# Nanobody variants against the cwc22 MI domain

The target is the MI domain of pre-mRNA-splicing factor cwc22 from Aspergillus fumigatus.

Target sequence: NLRRTIYLTIMSSIDFEECCHKLMKISLPPGLEPELPSMIIECCSQERTYSKFYGLIGERFAKINRLWSDLFEAAFAKYYDTIHRYETNRLRNIARFFGHMLSTDAIGWHVMSVIHL

Starting nanobody, numbered sequentially along the chain: EVQLLESGGGLVQPGGSLRLSCAASGFTVSRNIMYWVRQAPGKGPEWVSTIVGIKGRTYYADSVKGRFTISRDNSKNTLYLQMNSLRAEDTAVYYCAKFLFGVYSYYFDYRGQGTLVTVSS

The two are predicted to dock like this:
């Protein structure tokens, strides 16, 4: 139900500004805030090619307050831990999304500690 | 495989304290969104507290703020809930849970069997 509401809001929006405005109006039950980053990234991963639309939405939310940035940082760690389970296209879209988040300082570079070089 | 094992529940008088533990295996607690959730008799699940990611910032439901403290010991991969100033309305089965990203997640998809906390005179 909540996930369907978030999904439809994302897919019905003309641009990221409208999308963010609509998403901010969704009444999230306490404790279910992680559903929002989860669905933004999931929708991004399902696209044929990466769209900056998703990075802009993520950036806007992460810069509102520390809760949102914390949740996107946790998502980074999770997707990195499961990188081998994704098709190349989904993986590329997710990587581009987080690249945007890092390059705009929406999430902290400390998340790179989960990556081995 | 993900496993969560809650412990530390029991019978306690109002005003008392308990510390719940959640031993986690199959994943790293400090890289995840971890929750305490409780379910009182005849009610749906209620979010209690969250600890998030590498930095470990903590968040609390208004009903427990100031009385409960979520924490973790990353060396033991274990989550804790320190409950002080307990009230009758805190009576519930307490679960630790791991948020599962993606379409399979609705509410706290992974959780243990729970530990019962009874607050009664």
């Amino acid at each position: 139900n909540l996930r369907r509401t978030i999904y439809l809001t994302i897919m019905s929006s003309i641009d990221f500004e409208e999308c963010c405005h609509k998403l901010m109006k969704i009444s999230l039950p306490p404790g279910l805030e992680p559903e929002l980053p989860s669905m933004i990234i999931e929708c991004c991963s399902q696209e044929r090619t990466y769209s900056k639309f998703y990075g802009l939405i993520g950036e806007r939310f992460a810069k509102i307050n520390r809760l949102w940035s914390d949740l996107f940082e946790a998502a980074f760690a999770k997707y990195y831990d499961t990188i081998h389970r994704y098709e190349t296209n989904r993986l590329r879209n997710i990587a581009r999304f987080f690249g945007h988040m890092l390059s705009t300082d929406a999430i902290g570079w400390h998340v790179m500690s989960v990556i081995h070089l | 495989e993900v496993q969560l094992l809650e412990s530390g529940g029991g019978l306690v008088q109002p005003g008392g304290s308990l510390r719940l533990s959640c031993a986690a295996s199959g994943f790293t607690v400090s890289r995840n969104i971890m929750y305490w959730v409780r379910q009182a008799p005849g009610k749906g699940p209620e979010w209690v507290s969250t600890i998030v990611g590498i930095k470990g910032r903590t968040y609390y439901a208004d009903s427990v703020k100031g009385r409960f403290t979520i924490s973790r010991d990353n060396s033991k991969n274990t989550l804790y809930l320190q409950m002080n100033s307990l009230r009758a309305e805190d009576t519930a089965v307490y679960y630790c849970a791991k948020f599962l990203f993606g379409v399979y997640s609705y509410y706290f998809d992974y959780r243990g069997q729970g530990t019962l906390v009874t607050v009664s005179s």

Every structure here is modelled, and every effect on binding is predicted from those structures rather than measured.

## Across the three CDRs

Trial 1 makes I33V/Y104F in the starting design, and predicted affinity falls. The edits shorten a hydrophobic side chain in CDR1 and remove a hydroxyl in CDR3. Neither version can be placed reliably on the target, so contacts offer no explanation. The start remains the running best.

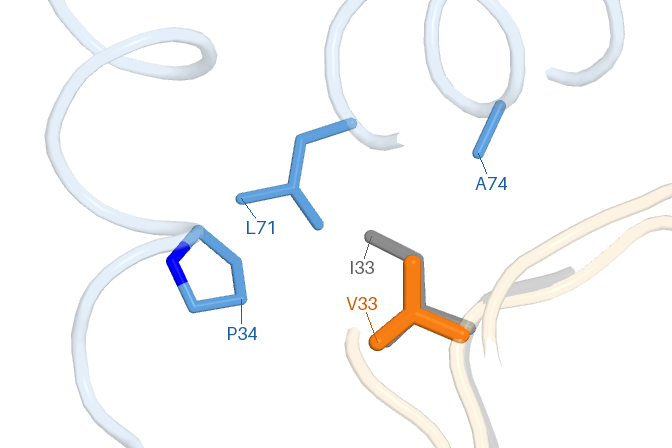
Binder edit I33V beside target P34, L71 and A74, with the old side chain gray, the new one orange and target residues blue. Throughout, dashed lines are the polar contacts of just the one model drawn; a bond that most other predictions lack is treated as absent in the text.

Trial 2 makes R57H in CDR2, and predicted affinity rises sharply. The nanobody now takes a defined position, with its H57 lying against target R66 and D70 and hydrogen bonding to both. A compact, mostly neutral histidine plausibly suits this pair of opposite charges, whereas arginine would attract one and repel the other. R57H is carried forward.

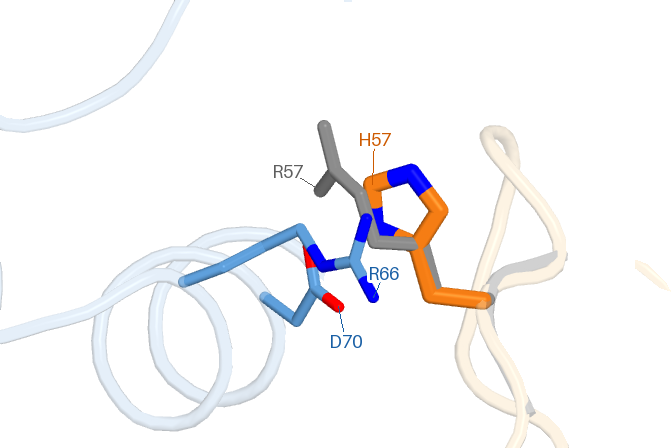
Binder edit R57H with target R66 and D70.

## CDR3 and the target surface from P30 to E42

Trial 3, G102Y, leaves the nanobody less likely to bind, by the model. The glycine backbone hydrogen bonds to target R3 and S38. Tyrosine bonds to and rests against R3 but loses S38, and binder Y35 loses its bond to the target G31 backbone. Glycine's flexibility may be what lets the loop reach both partners.

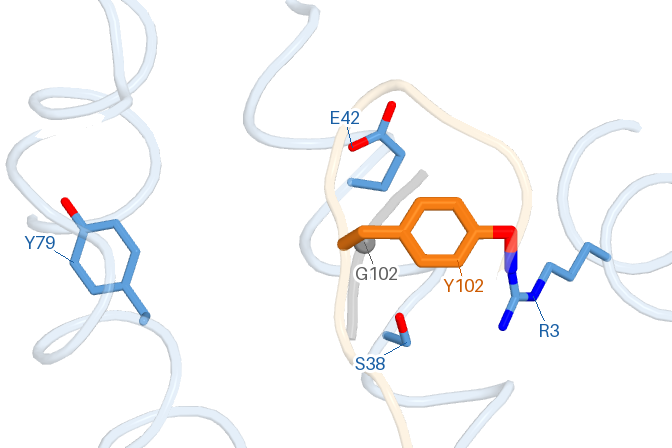
Binder edit G102Y among target R3, S38, E42 and Y79.

With F99N/Y106S in trial 4, predicted affinity is about unchanged. Binder F99 covers target P34, E35 and S38, while asparagine reaches only P34. Binder S106 sits more firmly against E35 than the tyrosine does. Elsewhere, a salt bridge from binder R31 to target D81 gives way to one from binder K55 to target E73. Gains and losses may cancel, and neither edit is kept.

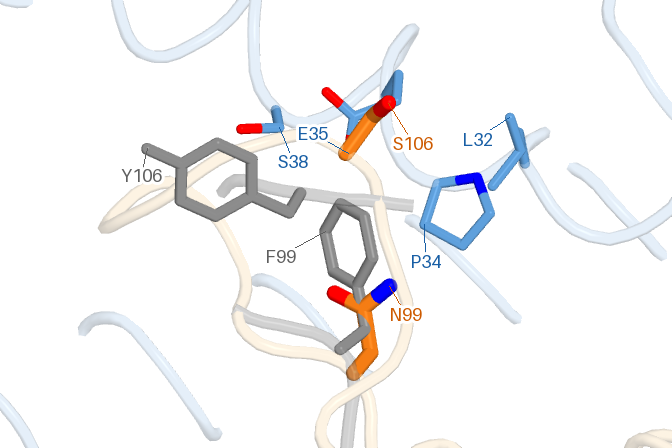
Binder edits F99N/Y106S near target L32, P34, E35 and S38.

Trial 5 tries F99V/V103E, and predicted affinity drops. Valine at binder position 99 only grazes target P34, giving up the ring's broader coverage. Glutamate at 103 brushes target R3 without forming a salt bridge. Lost packing and an unpaired charge are both possible costs.

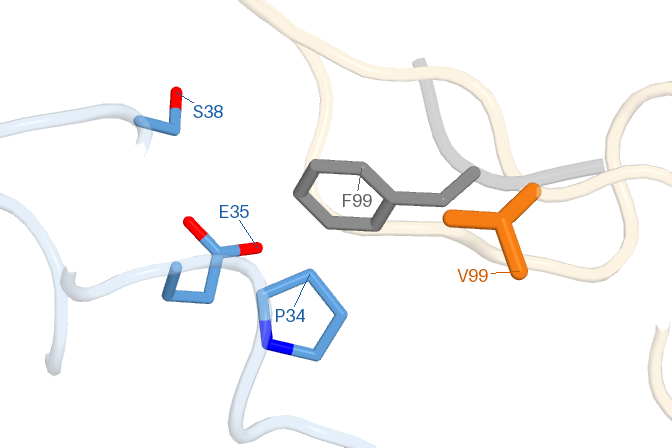
Binder edit F99V beside target P34, E35 and S38.

Y107L, in trial 6, makes little difference to predicted affinity. Leucine keeps the hydrophobic contact with target L32 but cannot make tyrosine's hydrogen bond to the target P30 backbone. New bonds from binder S105 to target S38 and from the binder Y106 backbone to target E35 may compensate. The running best still carries only R57H.

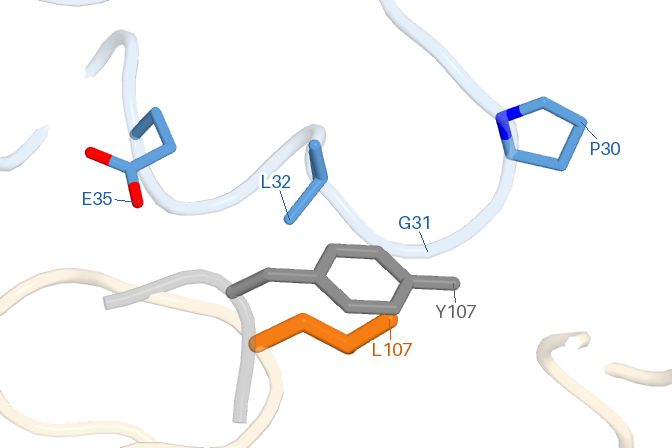
Binder edit Y107L with target P30, G31, L32 and E35.

## CDR2 and CDR3 against the target's helices

Trial 7 makes V52I/L100N, and the nanobody is more likely to bind, by the model. In CDR2, isoleucine meets the same target residues as valine, D70 and L71, and its extra carbon may fill the space better. In CDR3, leucine has no consistent partner and asparagine only skims target R3. Binder Y35 also gains packing against target G31. This trial alone cannot divide the credit, and both edits join the running best.

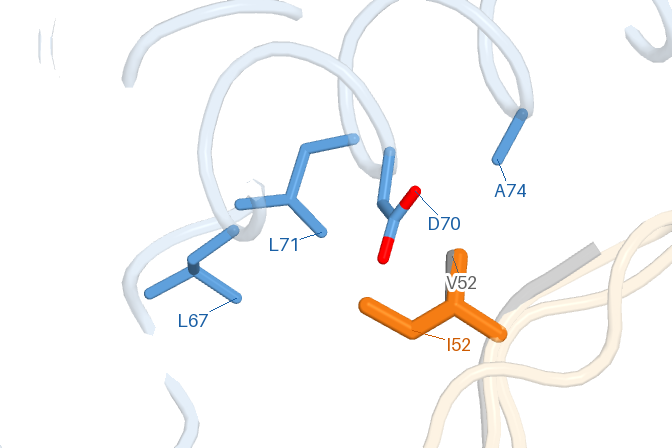
Binder edit V52I facing target L67, D70, L71 and A74.

In trial 8, I52F/K55H lowers predicted affinity steeply. Phenylalanine extends the contacts of binder position 52 to target L67, and histidine adds a hydrogen bond to target H110. Yet CDR1 loosens: binder R31, I33 and Y35 lose their packing against target V114, L71 and G31, respectively. The bulkier ring may shift the nanobody on the helix, though either edit could be responsible.

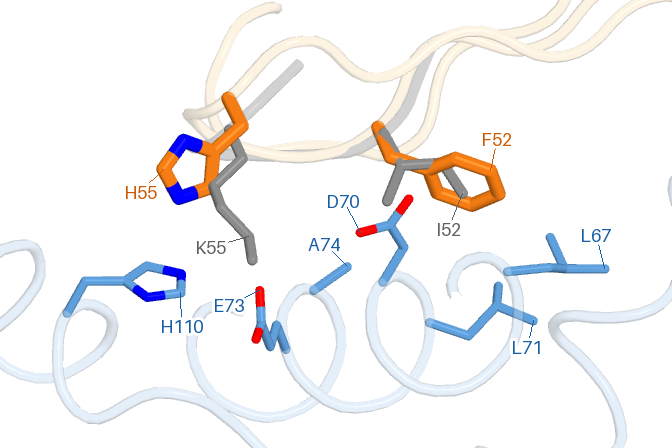
Binder edits I52F/K55H among target L67, D70, L71 and H110.

Trial 9 introduces K55R/V103L, and predicted affinity probably falls. Arginine adds a salt bridge to target E73 and a hydrogen bond to H110, while leucine reaches beyond target E42 to Y86 and R90. Meanwhile binder I54 leaves target H110, and the binder G102 backbone loses its bond to target S38. Those losses may outweigh the additions, and the edits are not kept.

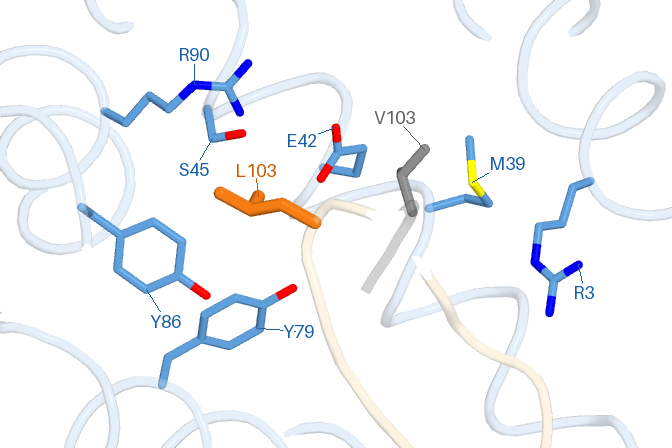
Binder edit V103L with nearby target residues, including E42, Y86 and R90.

Trial 10, H57R/V103L, makes binding far less likely, by the model. Arginine forms a salt bridge with target D70 but brings its positive charge close to target R66, where histidine had packed. Binder L103 adds a backbone bond to target E42 and contact with R90. Together with trial 2, this suggests that repulsion at binder position 57 costs more than the salt bridge returns, although V103L may contribute.

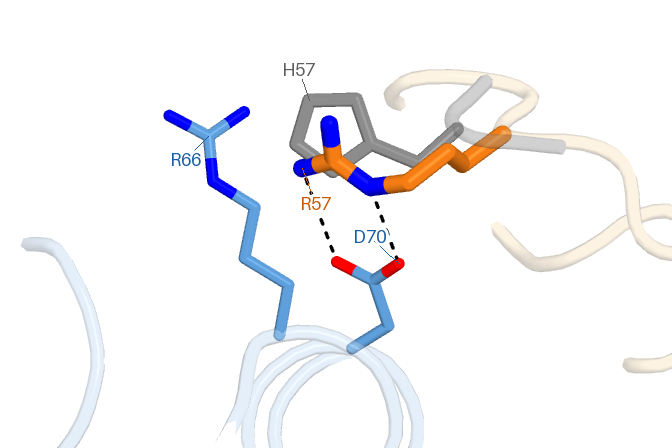
Binder edit H57R next to target R66 and D70.

With I52N/F101L in trial 11, predicted affinity plunges. In the running best, binder I52 rests on target D70 and L71, and binder F101 nestles among target S38, A74, A75 and K78. The variant docks differently, with its N52 just reaching target S103 and its L101 against target G99. Making one hydrophobic contact polar while shrinking another probably undermines the original arrangement.

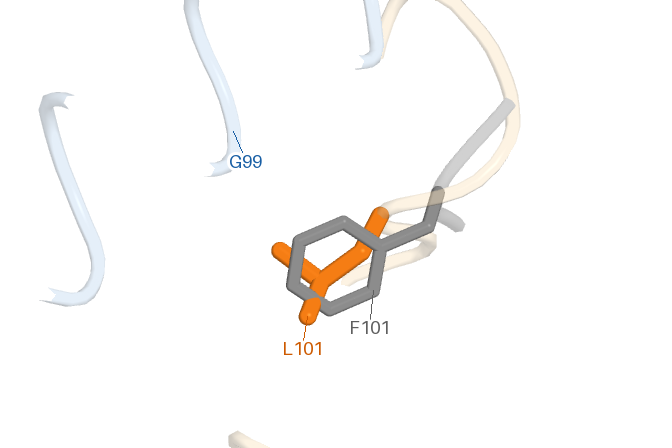
Binder edit F101L near target G99, with the old binder laid onto the new pose.

Trial 12 makes F99K alone, and predicted affinity falls. Lysine keeps contact with target P34 and forms a salt bridge with E35, but it also approaches the positively charged target R3. Binder F101 loses its contact with target S38. As at binder position 57, a basic neighbour on the target may spoil an otherwise attractive charge pair.

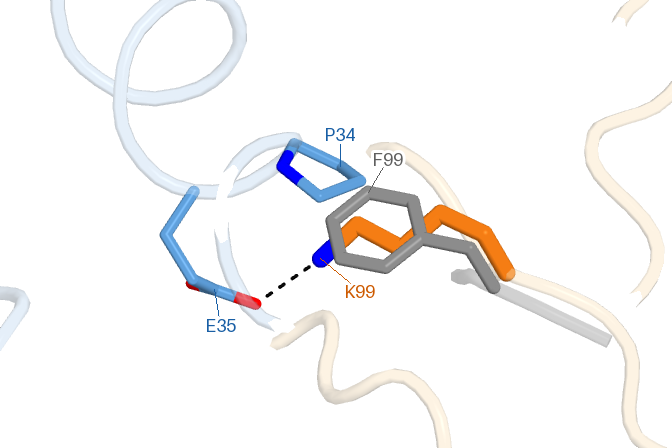
Binder edit F99K beside target P34 and E35.

After Y59Q/V103I in trial 13, the nanobody is much less likely to bind, by the model. Binder Y59 lies against target L67 and hydrogen bonds to its backbone and to D70, whereas glutamine keeps only the packing. Binder I54 and K55 both leave target H110, with K55 moving toward target R66 and D70. Binder I103 adds contact with target M39. The tyrosine may hold CDR2 in register, though its effect is not isolated.

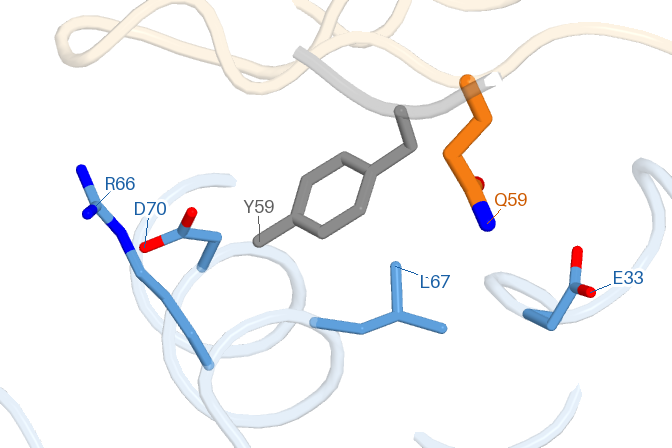
Binder edit Y59Q with target E33, R66, L67 and D70.

Trial 14 makes I52V, and predicted affinity declines. Both side chains touch target D70 and L71, but with valine, binder Y59 loses its bond to the target L67 backbone. Because binder N100 stays in place, this comparison supports a contribution from isoleucine itself in trial 7. A snugger fit at position 52 may help seat the rest of CDR2.

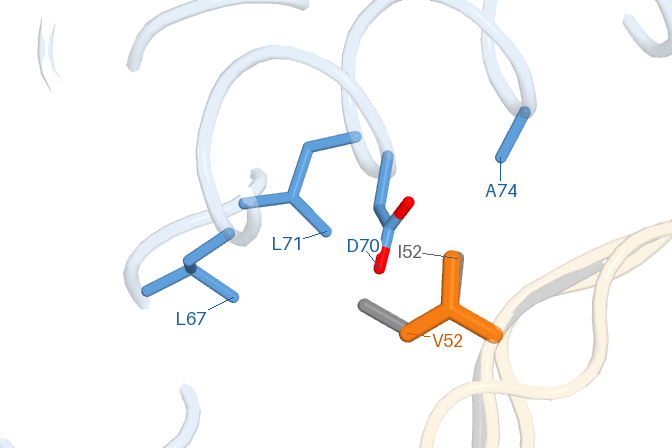
Binder edit I52V facing target L67, D70, L71 and A74.

## CDR1 and the target loop at G31

Trial 15 pairs Y35H/N100L, and predicted affinity falls a long way. Binder Y35 had pressed against target G31 and bonded to its backbone, while the variant has no dependable placement. Leucine at binder position 100 is compatible with a defined complex in trial 2, so suspicion rests on histidine, which may be too short to reach the target backbone.

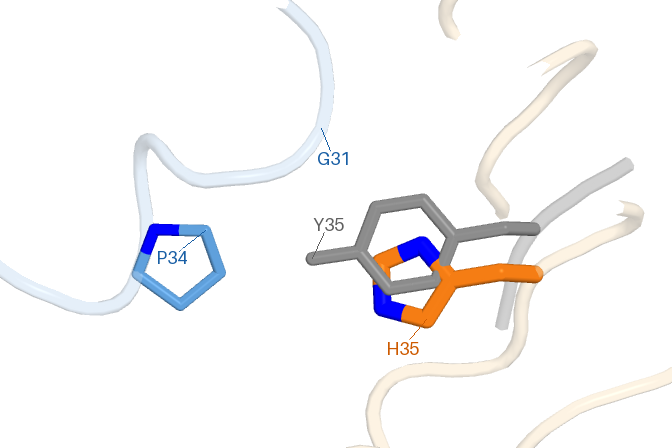
Binder edit Y35H near target G31 and P34.

Y35F alone, in trial 16, makes the nanobody far less likely to bind, by the model. Only a hydroxyl is removed, yet the model no longer settles on a complex. This suggests that the hydrogen bond to the target G31 backbone anchors the interface and that an aromatic ring is not enough. The running best keeps Y35.

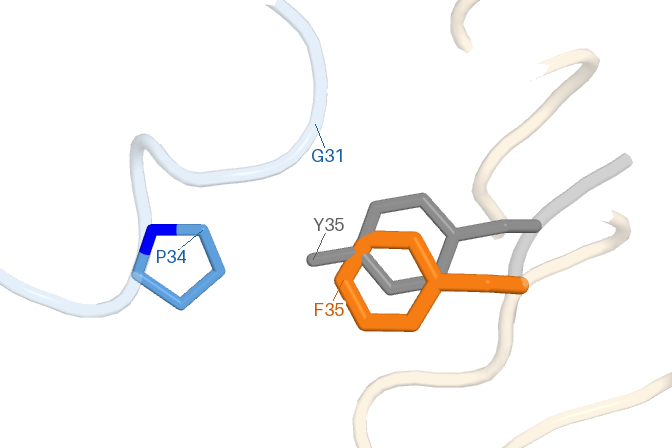
Binder edit Y35F near target G31 and P34.

## The interface rim and the body of CDR3

Trial 17 makes T28R/Y106S, and predicted affinity rises. Neither threonine nor arginine at binder position 28, in CDR1, has a lasting target contact, and serine at 106 gives up tyrosine's faint touch on target R3. The contacts do not explain the gain, and neither edit is tested alone. Both are carried forward.

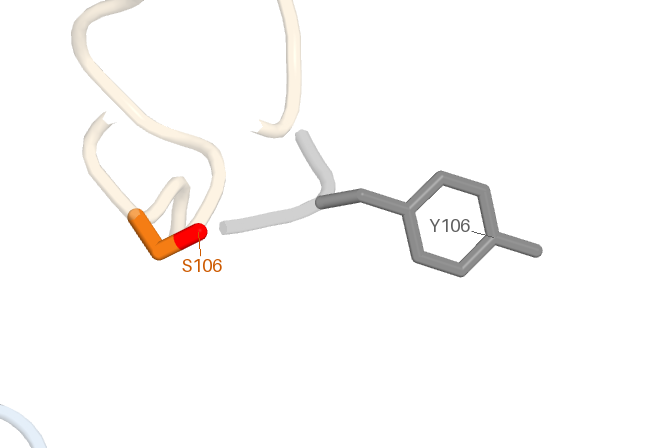
Binder edit Y106S, with the old binder laid onto the new pose and no target residue close enough to draw.

In trial 18, Y104E leaves predicted affinity roughly level. Tyrosine only brushes target R3, and glutamate makes similarly slight contact with target N1 and R3. No salt bridge appears, so this side chain seems too loosely engaged for its charge to matter much. The edit is not kept.

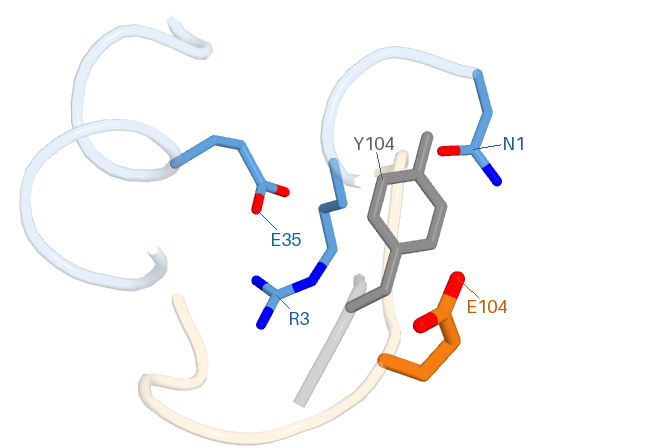
Binder edit Y104E with target N1, R3 and E35.

Trial 19 makes F99S/F101S, and predicted affinity drops heavily. The two rings had covered target P34, E35, S38, A74, A75 and K78. Binder S99 has no stable partner, and S101 offers only a backbone bond to target S38. Binder Y35 also loses target G31, and binder G102 loses its bond to S38. Small polar side chains apparently cannot replace the pair's packing or support the neighbouring hydrogen bonds.

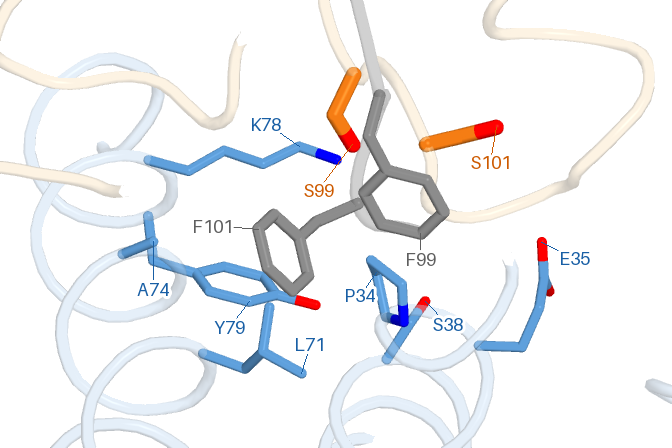
Binder edits F99S/F101S among target P34, E35, S38, A74 and K78.

## The whole interface

The overall best is the design from trial 17, which carries T28R/V52I/R57H/L100N/Y106S. Its predicted affinity is far above that of the start, and its interface is modelled with confidence.

Final sequence: EVQLLESGGGLVQPGGSLRLSCAASGFRVSRNIMYWVRQAPGKGPEWVSTIIGIKGHTYYADSVKGRFTISRDNSKNTLYLQMNSLRAEDTAVYYCAKFNFGVYSSYFDYRGQGTLVTVSS

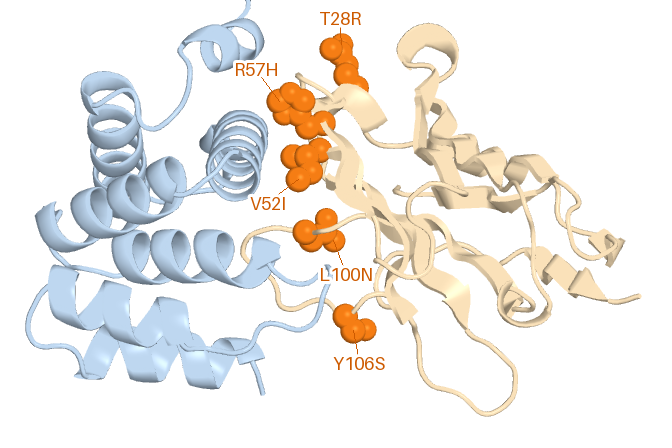
The final complex, with the target pale blue, the binder pale orange and side chains that differ from the start as orange spheres.

Along the target helix bearing R66, L67, D70 and L71, the predictions favor histidine at binder position 57 and a medium-sized hydrophobic side chain at 52, where isoleucine outranks valine. On less direct evidence, they also favor a tyrosine at 59 that both packs and hydrogen bonds. Binder I54 and K55 extend this patch to target H110.

At target G31, the predictions strongly favor binder Y35 with its hydroxyl intact. In CDR3 they favor glycine at 102, whose backbone bonds to target S38, and phenylalanines at 99 and 101 over target P34 and A74, respectively. The case for those rings comes mostly from paired edits, and asparagine at 99 is tolerated alongside Y106S. Binder positions 104 and 107 are more forgiving, accepting glutamate and leucine, respectively.

The predictions disfavor positive charge at binder positions 57 and 99, near target R66 and R3, even when a salt bridge forms. Variants with a bulky or polar residue at 52 also fare poorly, though each carries a second edit. Overall, the predictions favor close-fitting side chains that preserve the backbone hydrogen bonds and existing packing over added contacts that unseat a neighbouring loop.